Student: The binder covers a largely nonpolar surface of bacterial thioredoxin, where an alanine-rich loop runs between helices.
The target sequence is MIKFLDFYADWCGPCKAMAPIVKELEKGYEGKVEFQKIDVEAESEMAGKFGIMNIPTYVILKNDKELDRKSAAMPKEMLKNWIDSHL
The starting minibinder, 68 residues long, is NIDEKKAMREFLKEPIKDRREARRKIRVALELYKETGEEAYLLFAIDAAEKFKFSMDEYMEIYQEVFN

The predicted pose of the binder on its target:
């Protein structure tokens, strides 16, 4: 099971810019990747567990093990290609 | 300073002619975003990187140079 974690906060401008991009991407991954948004303020223990230092941060898990992460606002196709490289 | 920021803004208004210029404009836009918080500059950088087909490594190099 592949999971895509999206660590964000409401005050984060880059996170807000990425939100519609991530939402659009999620539609193409039904049944392949489980998307989960994690508010670092509401779920600070989870953010701490993953050592989140910057937002947005995207983490790819396979069977609950971290495969990779990226901390940047980025183009849609760049994010898509990155996810695909781990499928 | 104000004069540098004005020059940077004017630079971004010019059409992007090639990939080398796209790289420079992505950097300038990210710097303006860092200094001002204006999301339009971030979107400019993202759009340029997509249009000129920057790789993850190329884009992250620029991003880290600005935000490290």
């Amino acid at each position: 099971m592949i999971k895509f974690l999206d660590f964000y906060a409401d005050w984060c401008g880059p996170c807000k810019a990425m939100a519609p991009i991530v939402k659009e991407l999620e539609k193409g991954y039904e049944g392949k990747v489980e998307f989960q948004k994690i508010d670092v303020e509401a779920e600070s223990e989870m953010a701490g567990k993953f050592g989140i230092m910057n937002i947005p941060t995207y983490v790819i898990l396979k069977n609950d093990k971290e495969l990779d992460r990226k901390s940047a606002a980025m183009p849609k196709e760049m994010l898509k290609n990155w996810i695909d490289s781990h499928l | 300073n104000i004069d540098e920021k004005k020059a940077m803004r004017e630079f971004l208004k010019e059409p992007i002619k090639d990939r080398r210029e796209a790289r420079r404009k992505i950097r300038v836009a990210l710097e303006l975003y860092k200094e001002t918080g204006e999301e339009a500059y971030l979107l400019f950088a993202i759009d340029a990187a997509e249009k000129f087909k920057f790789s993850m490594d190329e884009y992250m190099e620029i991003y880290q140079e600005v935000f490290n």
How should I read the trials?

Tutor: Every structure and binding outcome here is a computer prediction, with nothing measured. Each trial is compared with the parent sequence, the best design so far.

Student: Trial 1 makes Y59->L and Y63->V in binder helix 4. Y59 hydrogen-bonds to the target's A73 backbone and lies against A73, M74, P75 and M78, while Y63 touches target A72. What happens?

Tutor: It scores far below the parent sequence, with no reliable binding arrangement. Smaller aliphatic side chains probably cannot replace the rings covering this loop.

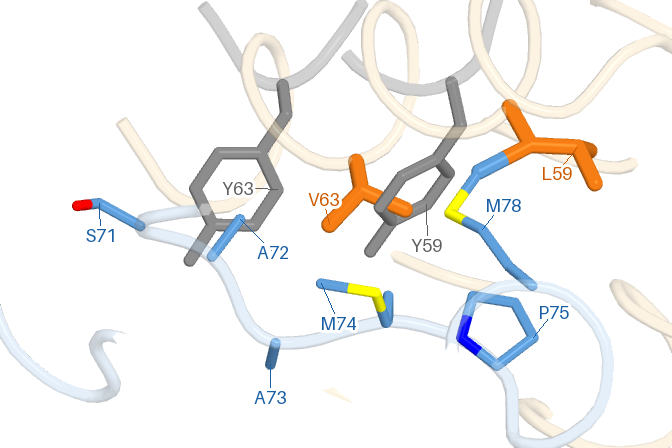
Y59->L and Y63->V near target A72 to P75, with old side chains gray, new ones orange and target residues blue. These views use one predicted model apiece and draw its polar contacts as dashes; the text counts only contacts that most of the models share.

Student: Trial 2 pairs E50->K, which replaces a contact with target P75, and Y63->F, beside target A72.

Tutor: This scores below the parent sequence, and its placement is uncertain. Either the reversed charge or the missing hydroxyl could be responsible.

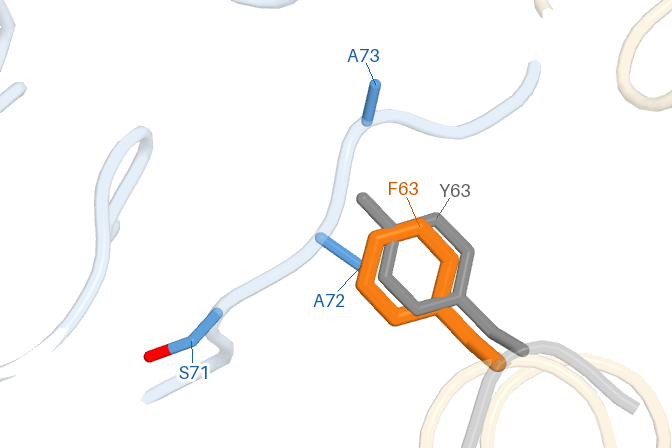
Y63->F beside target S71, A72 and A73.

Student: Trial 3 has L43->F, M56->E and M60->L. On the target, L43 grazes A17, M60 touches A72, and M56 nestles among K70, M74, M78 and W82.

Tutor: They are predicted to destabilize the complex greatly. No dependable contacts emerge, but putting a carboxylate in M56's greasy surroundings is plausibly costly.

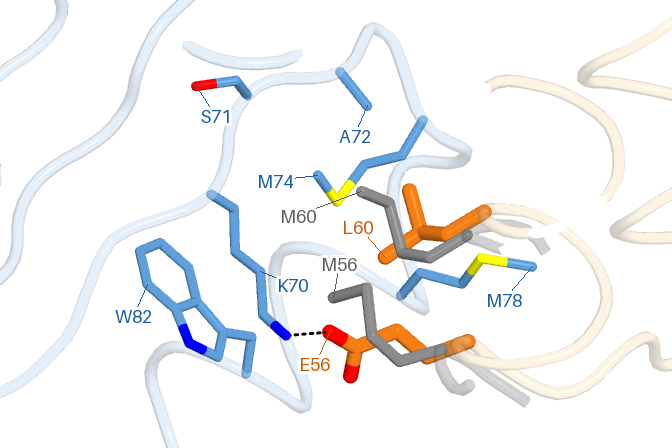
M56->E and M60->L near target K70, A72, M74, M78 and W82.

Student: What about trial 4, E50->Y and Y59->V? Both old residues touch target P75.

Tutor: The pair scores far below the parent sequence and cannot be placed confidently. As in trial 1, I suspect the loss of Y59's ring.

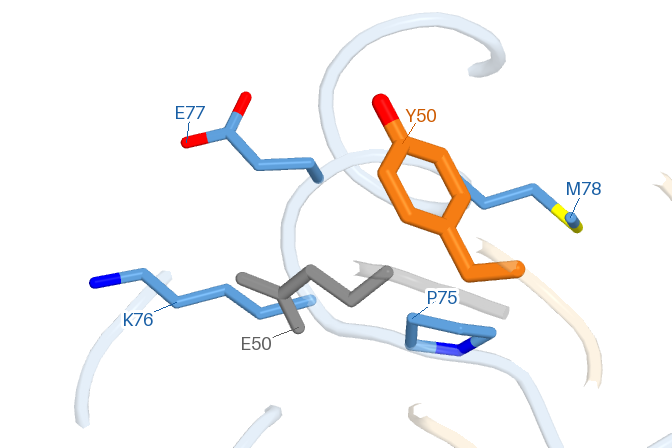
E50->Y near target P75 to M78.

Student: Trial 5 makes I46->W and Y59->I, where both originals rest on target A73, M74 and P75.

Tutor: Strong destabilization is predicted, leaving the geometry unresolved. Tryptophan might crowd the loop, while isoleucine cannot supply Y59's hydrogen bond.

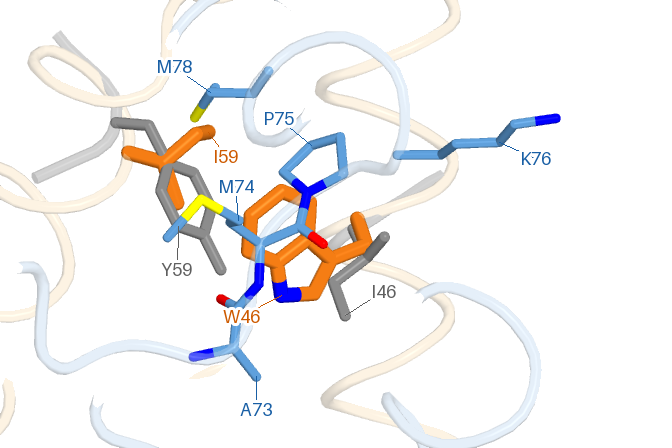
I46->W and Y59->I, overlaid on the parent sequence's pose, near target A73, M74 and P75.

Student: Trial 6 combines I46->E, A49->Q and S55->R. I46 covers that same loop, while A49 and S55 skim target P75 and M78, respectively.

Tutor: It scores far below the parent sequence, without a trustworthy pose. Polar and charged groups may suit this nonpolar patch poorly.

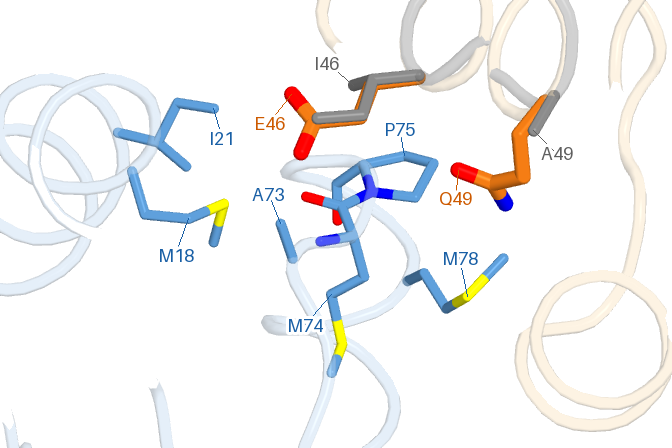
I46->E and A49->Q, overlaid on the parent sequence's pose, near target I21, M74 and P75.

Student: Trial 7 has L43->P near target A17, M56->V at the contact with target W82, and Y59->F at the hydrogen bond to target A73.

Tutor: Together they are predicted to destabilize the complex severely, and the new contacts are uncertain. Proline may disrupt binder helix 3, valine has less reach, and phenylalanine lacks the hydroxyl.

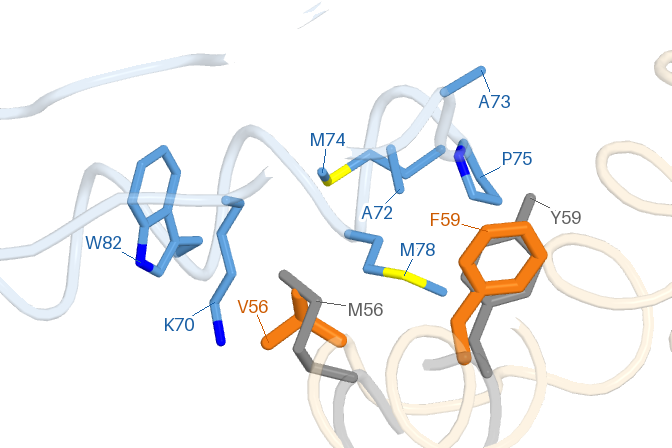
Y59->F and M56->V near target A73, M74, M78 and W82.

Student: In trial 8, Y33->F alters a ring touching target P14, and Y59->W alters the ring lying across the target loop. How does it fare?

Tutor: It scores above the parent sequence, so both changes carry forward. F33 still touches P14, and W59 keeps tyrosine's contacts, including the hydrogen bond, although binder L42 loses target P14 and binder I46 loses target A73. The broader indole may cover the loop better, but neither change is tested alone.

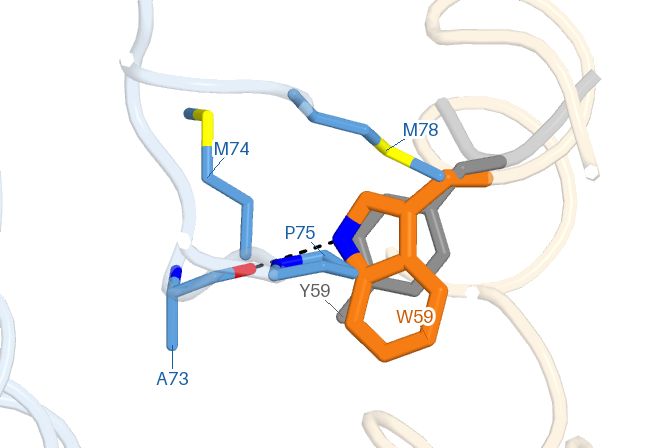
Y59->W against target A73, M74, P75 and M78.

Student: Trial 9 makes L42->Q and E50->T, whose originals touch target A73 and P75, respectively.

Tutor: That scores below the parent sequence. Q42 meets target P14 instead, and T50 hardly reaches P75, suggesting poorer coverage of the loop.

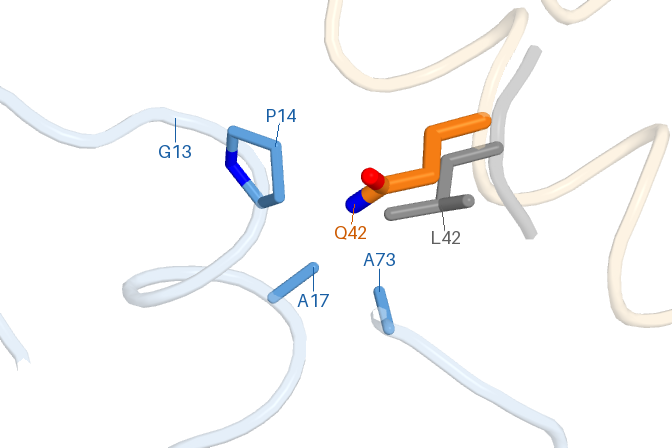
L42->Q near target P14, A17 and A73.

Student: Trial 10 brings R20->E, L43->K and I46->M. Of these, only I46 has steady contacts, with target M74 and P75.

Tutor: The set is predicted to stabilize the complex greatly and gives the new parent sequence. M46 keeps those contacts and adds target A73, perhaps because flexible methionine follows the loop's shape. E20 and K43 make no lasting contact, though they could contribute indirectly.

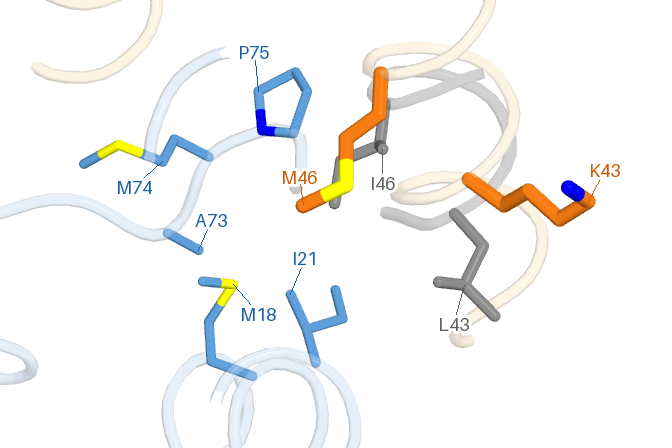
I46->M and L43->K near target I21, A73, M74 and P75.

Student: Trial 11 is E14->Y, M56->D and M60->F. Binder E14 has no steady partner, M56 meets target K70, M74, M78 and W82, and M60 meets target A72.

Tutor: It scores far below the parent sequence. D56 retains only M78. F60 spreads onto target K70, M74 and M78, and binder E50 gains hydrogen bonds to the target backbone, but these apparently cannot offset losing M56.

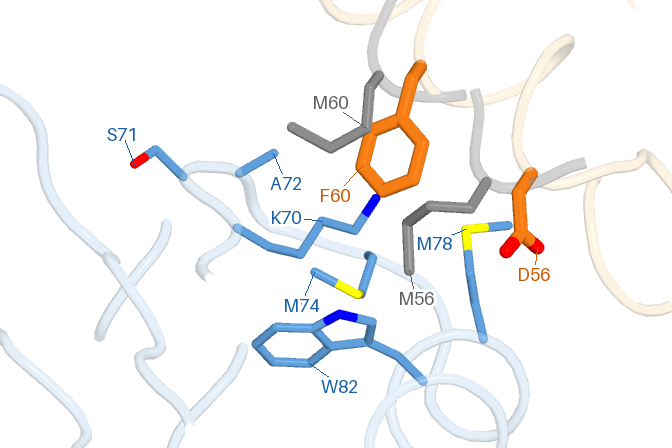
M60->F and M56->D near target K70, M74, M78 and W82.

Student: Trial 12 makes F33->Y, Y63->F and F67->W. F33 touches target P14, and F67 grazes it. Y63 now rests on target A72 and A73 and hydrogen-bonds to the A73 backbone.

Tutor: Marked destabilization is predicted. W67 settles against P14 as Y33 recedes, and F63 keeps the packing without the hydrogen bond. That lost bond is a plausible cause.

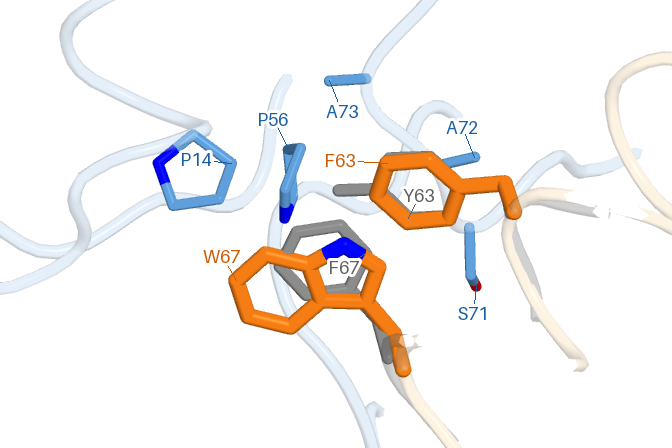
Y63->F and F67->W near target P14, A72 and A73.

Student: And trial 13, F54->R with M56->D? F54 brushes target M78, part of the patch M56 covers.

Tutor: This scores far below the parent sequence. R54 finds no steady partner, and D56 again holds only M78. Each trial replacing M56 fares poorly, suggesting that its long nonpolar chain matters.

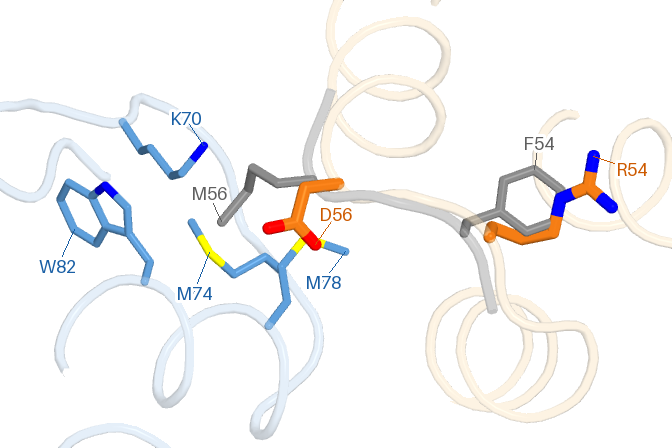
M56->D and F54->R near target K70, M74, M78 and W82.

Student: Trial 14 applies M60->S and Y63->L to residues that both lean on target A72.

Tutor: They are predicted to destabilize the complex. S60 loses contact, while L63 only skims the loop and lacks the hydrogen bond. A new salt bridge between binder E39 and target K16 seems insufficient compensation.

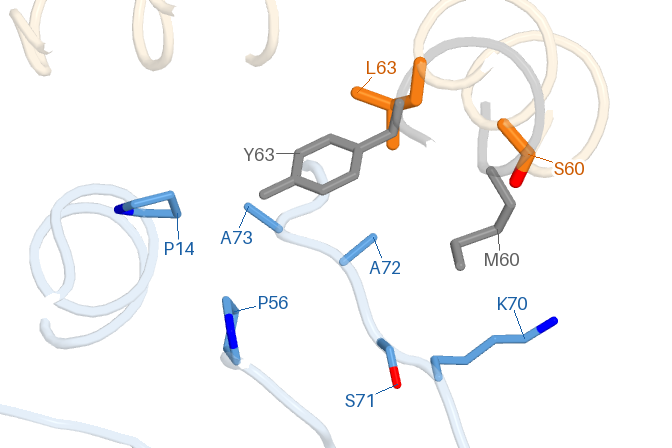
Y63->L and M60->S near target S71, A72 and A73.

Student: Trial 15 has L42->S, Y63->F and F67->S. On the target, L42 lightly touches A17 and A73, Y63 hydrogen-bonds to A73, and F67 grazes P14.

Tutor: The variant scores far below the parent sequence. The serines make little or no contact, and F63 packs without the bond. Removing that hydroxyl repeatedly accompanies a decline, though always alongside other changes.

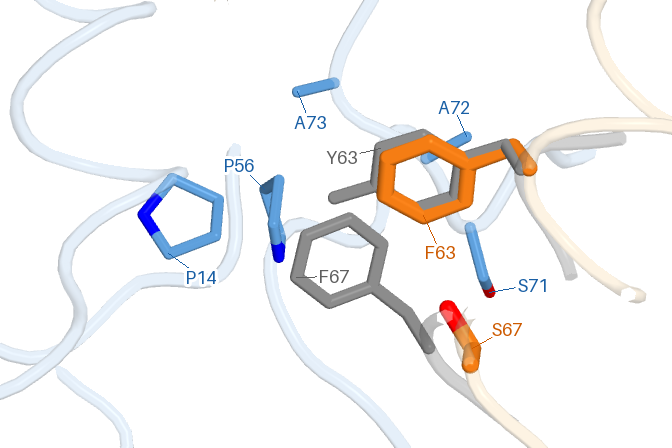
Y63->F and F67->S near target P14, A72 and A73.

Student: Trial 16 makes K43->E, D47->N and W59->Y. Only W59 steadily engages the target, at A73, M74, P75 and M78.

Tutor: It scores below the parent sequence. Y59 keeps the same partners and hydrogen bond, while binder E39 loses target A17, so contacts explain little. Ring size or altered charge might matter.

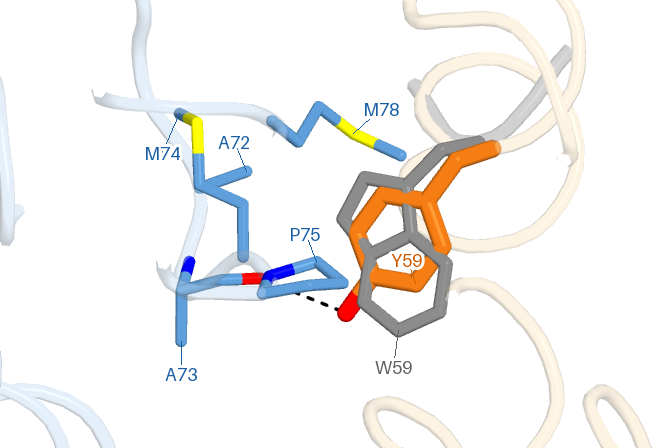
W59->Y against target A73, M74, P75 and M78.

Student: Trial 17 pairs F33->S with E50->I. F33 sits against target P14, and E50 against target P75.

Tutor: The pair is predicted to stabilize the complex, and both changes are kept. S33 leaves P14, which binder L42 now touches. I50 reaches target P75, E77 and M78, probably extending the nonpolar interface.

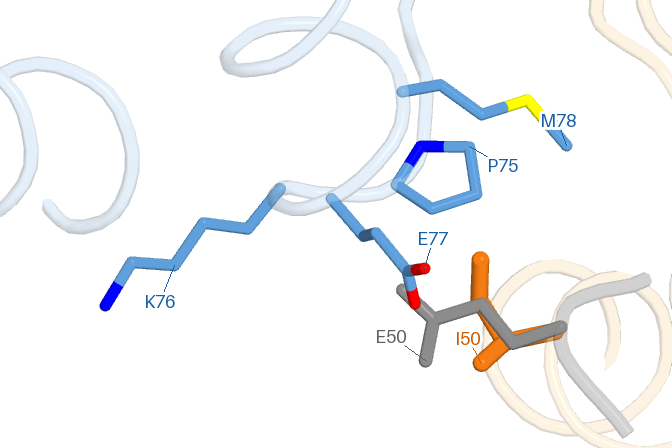
E50->I near target P75, E77 and M78.

Student: Which design is best overall?

Tutor: The one from trial 17, which scores far above the start. It carries R20->E, Y33->S, L43->K, I46->M, E50->I and Y59->W.
Its sequence is NIDEKKAMREFLKEPIKDREEARRKIRVALELSKETGEEAYLKFAMDAAIKFKFSMDEWMEIYQEVFN

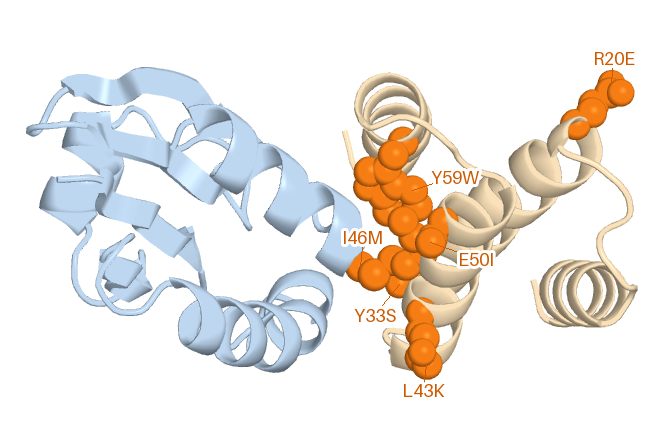
The final complex, with the target pale blue, the binder pale orange and side chains differing from the start as orange spheres.

Student: What does this target want from a binder?

Tutor: The predictions favor nonpolar coverage of target A72 to P75 and M78, with aromatic side chains that also hydrogen-bond to the A73 backbone, as binder W59 and Y63 do. Around them they favor flexible methionine at 46 and 60, isoleucine at 50, and the long M56 reaching target K70, M74, M78 and W82. At the edge, binder L42 and F67 cover target P14, so position 33 needs no ring.

They disfavor acidic or shorter residues at 56, aliphatic residues at 59 or 63, and removal of either ring's hydrogen-bond donor. Because the changes come in groups, each single-position preference remains an inference.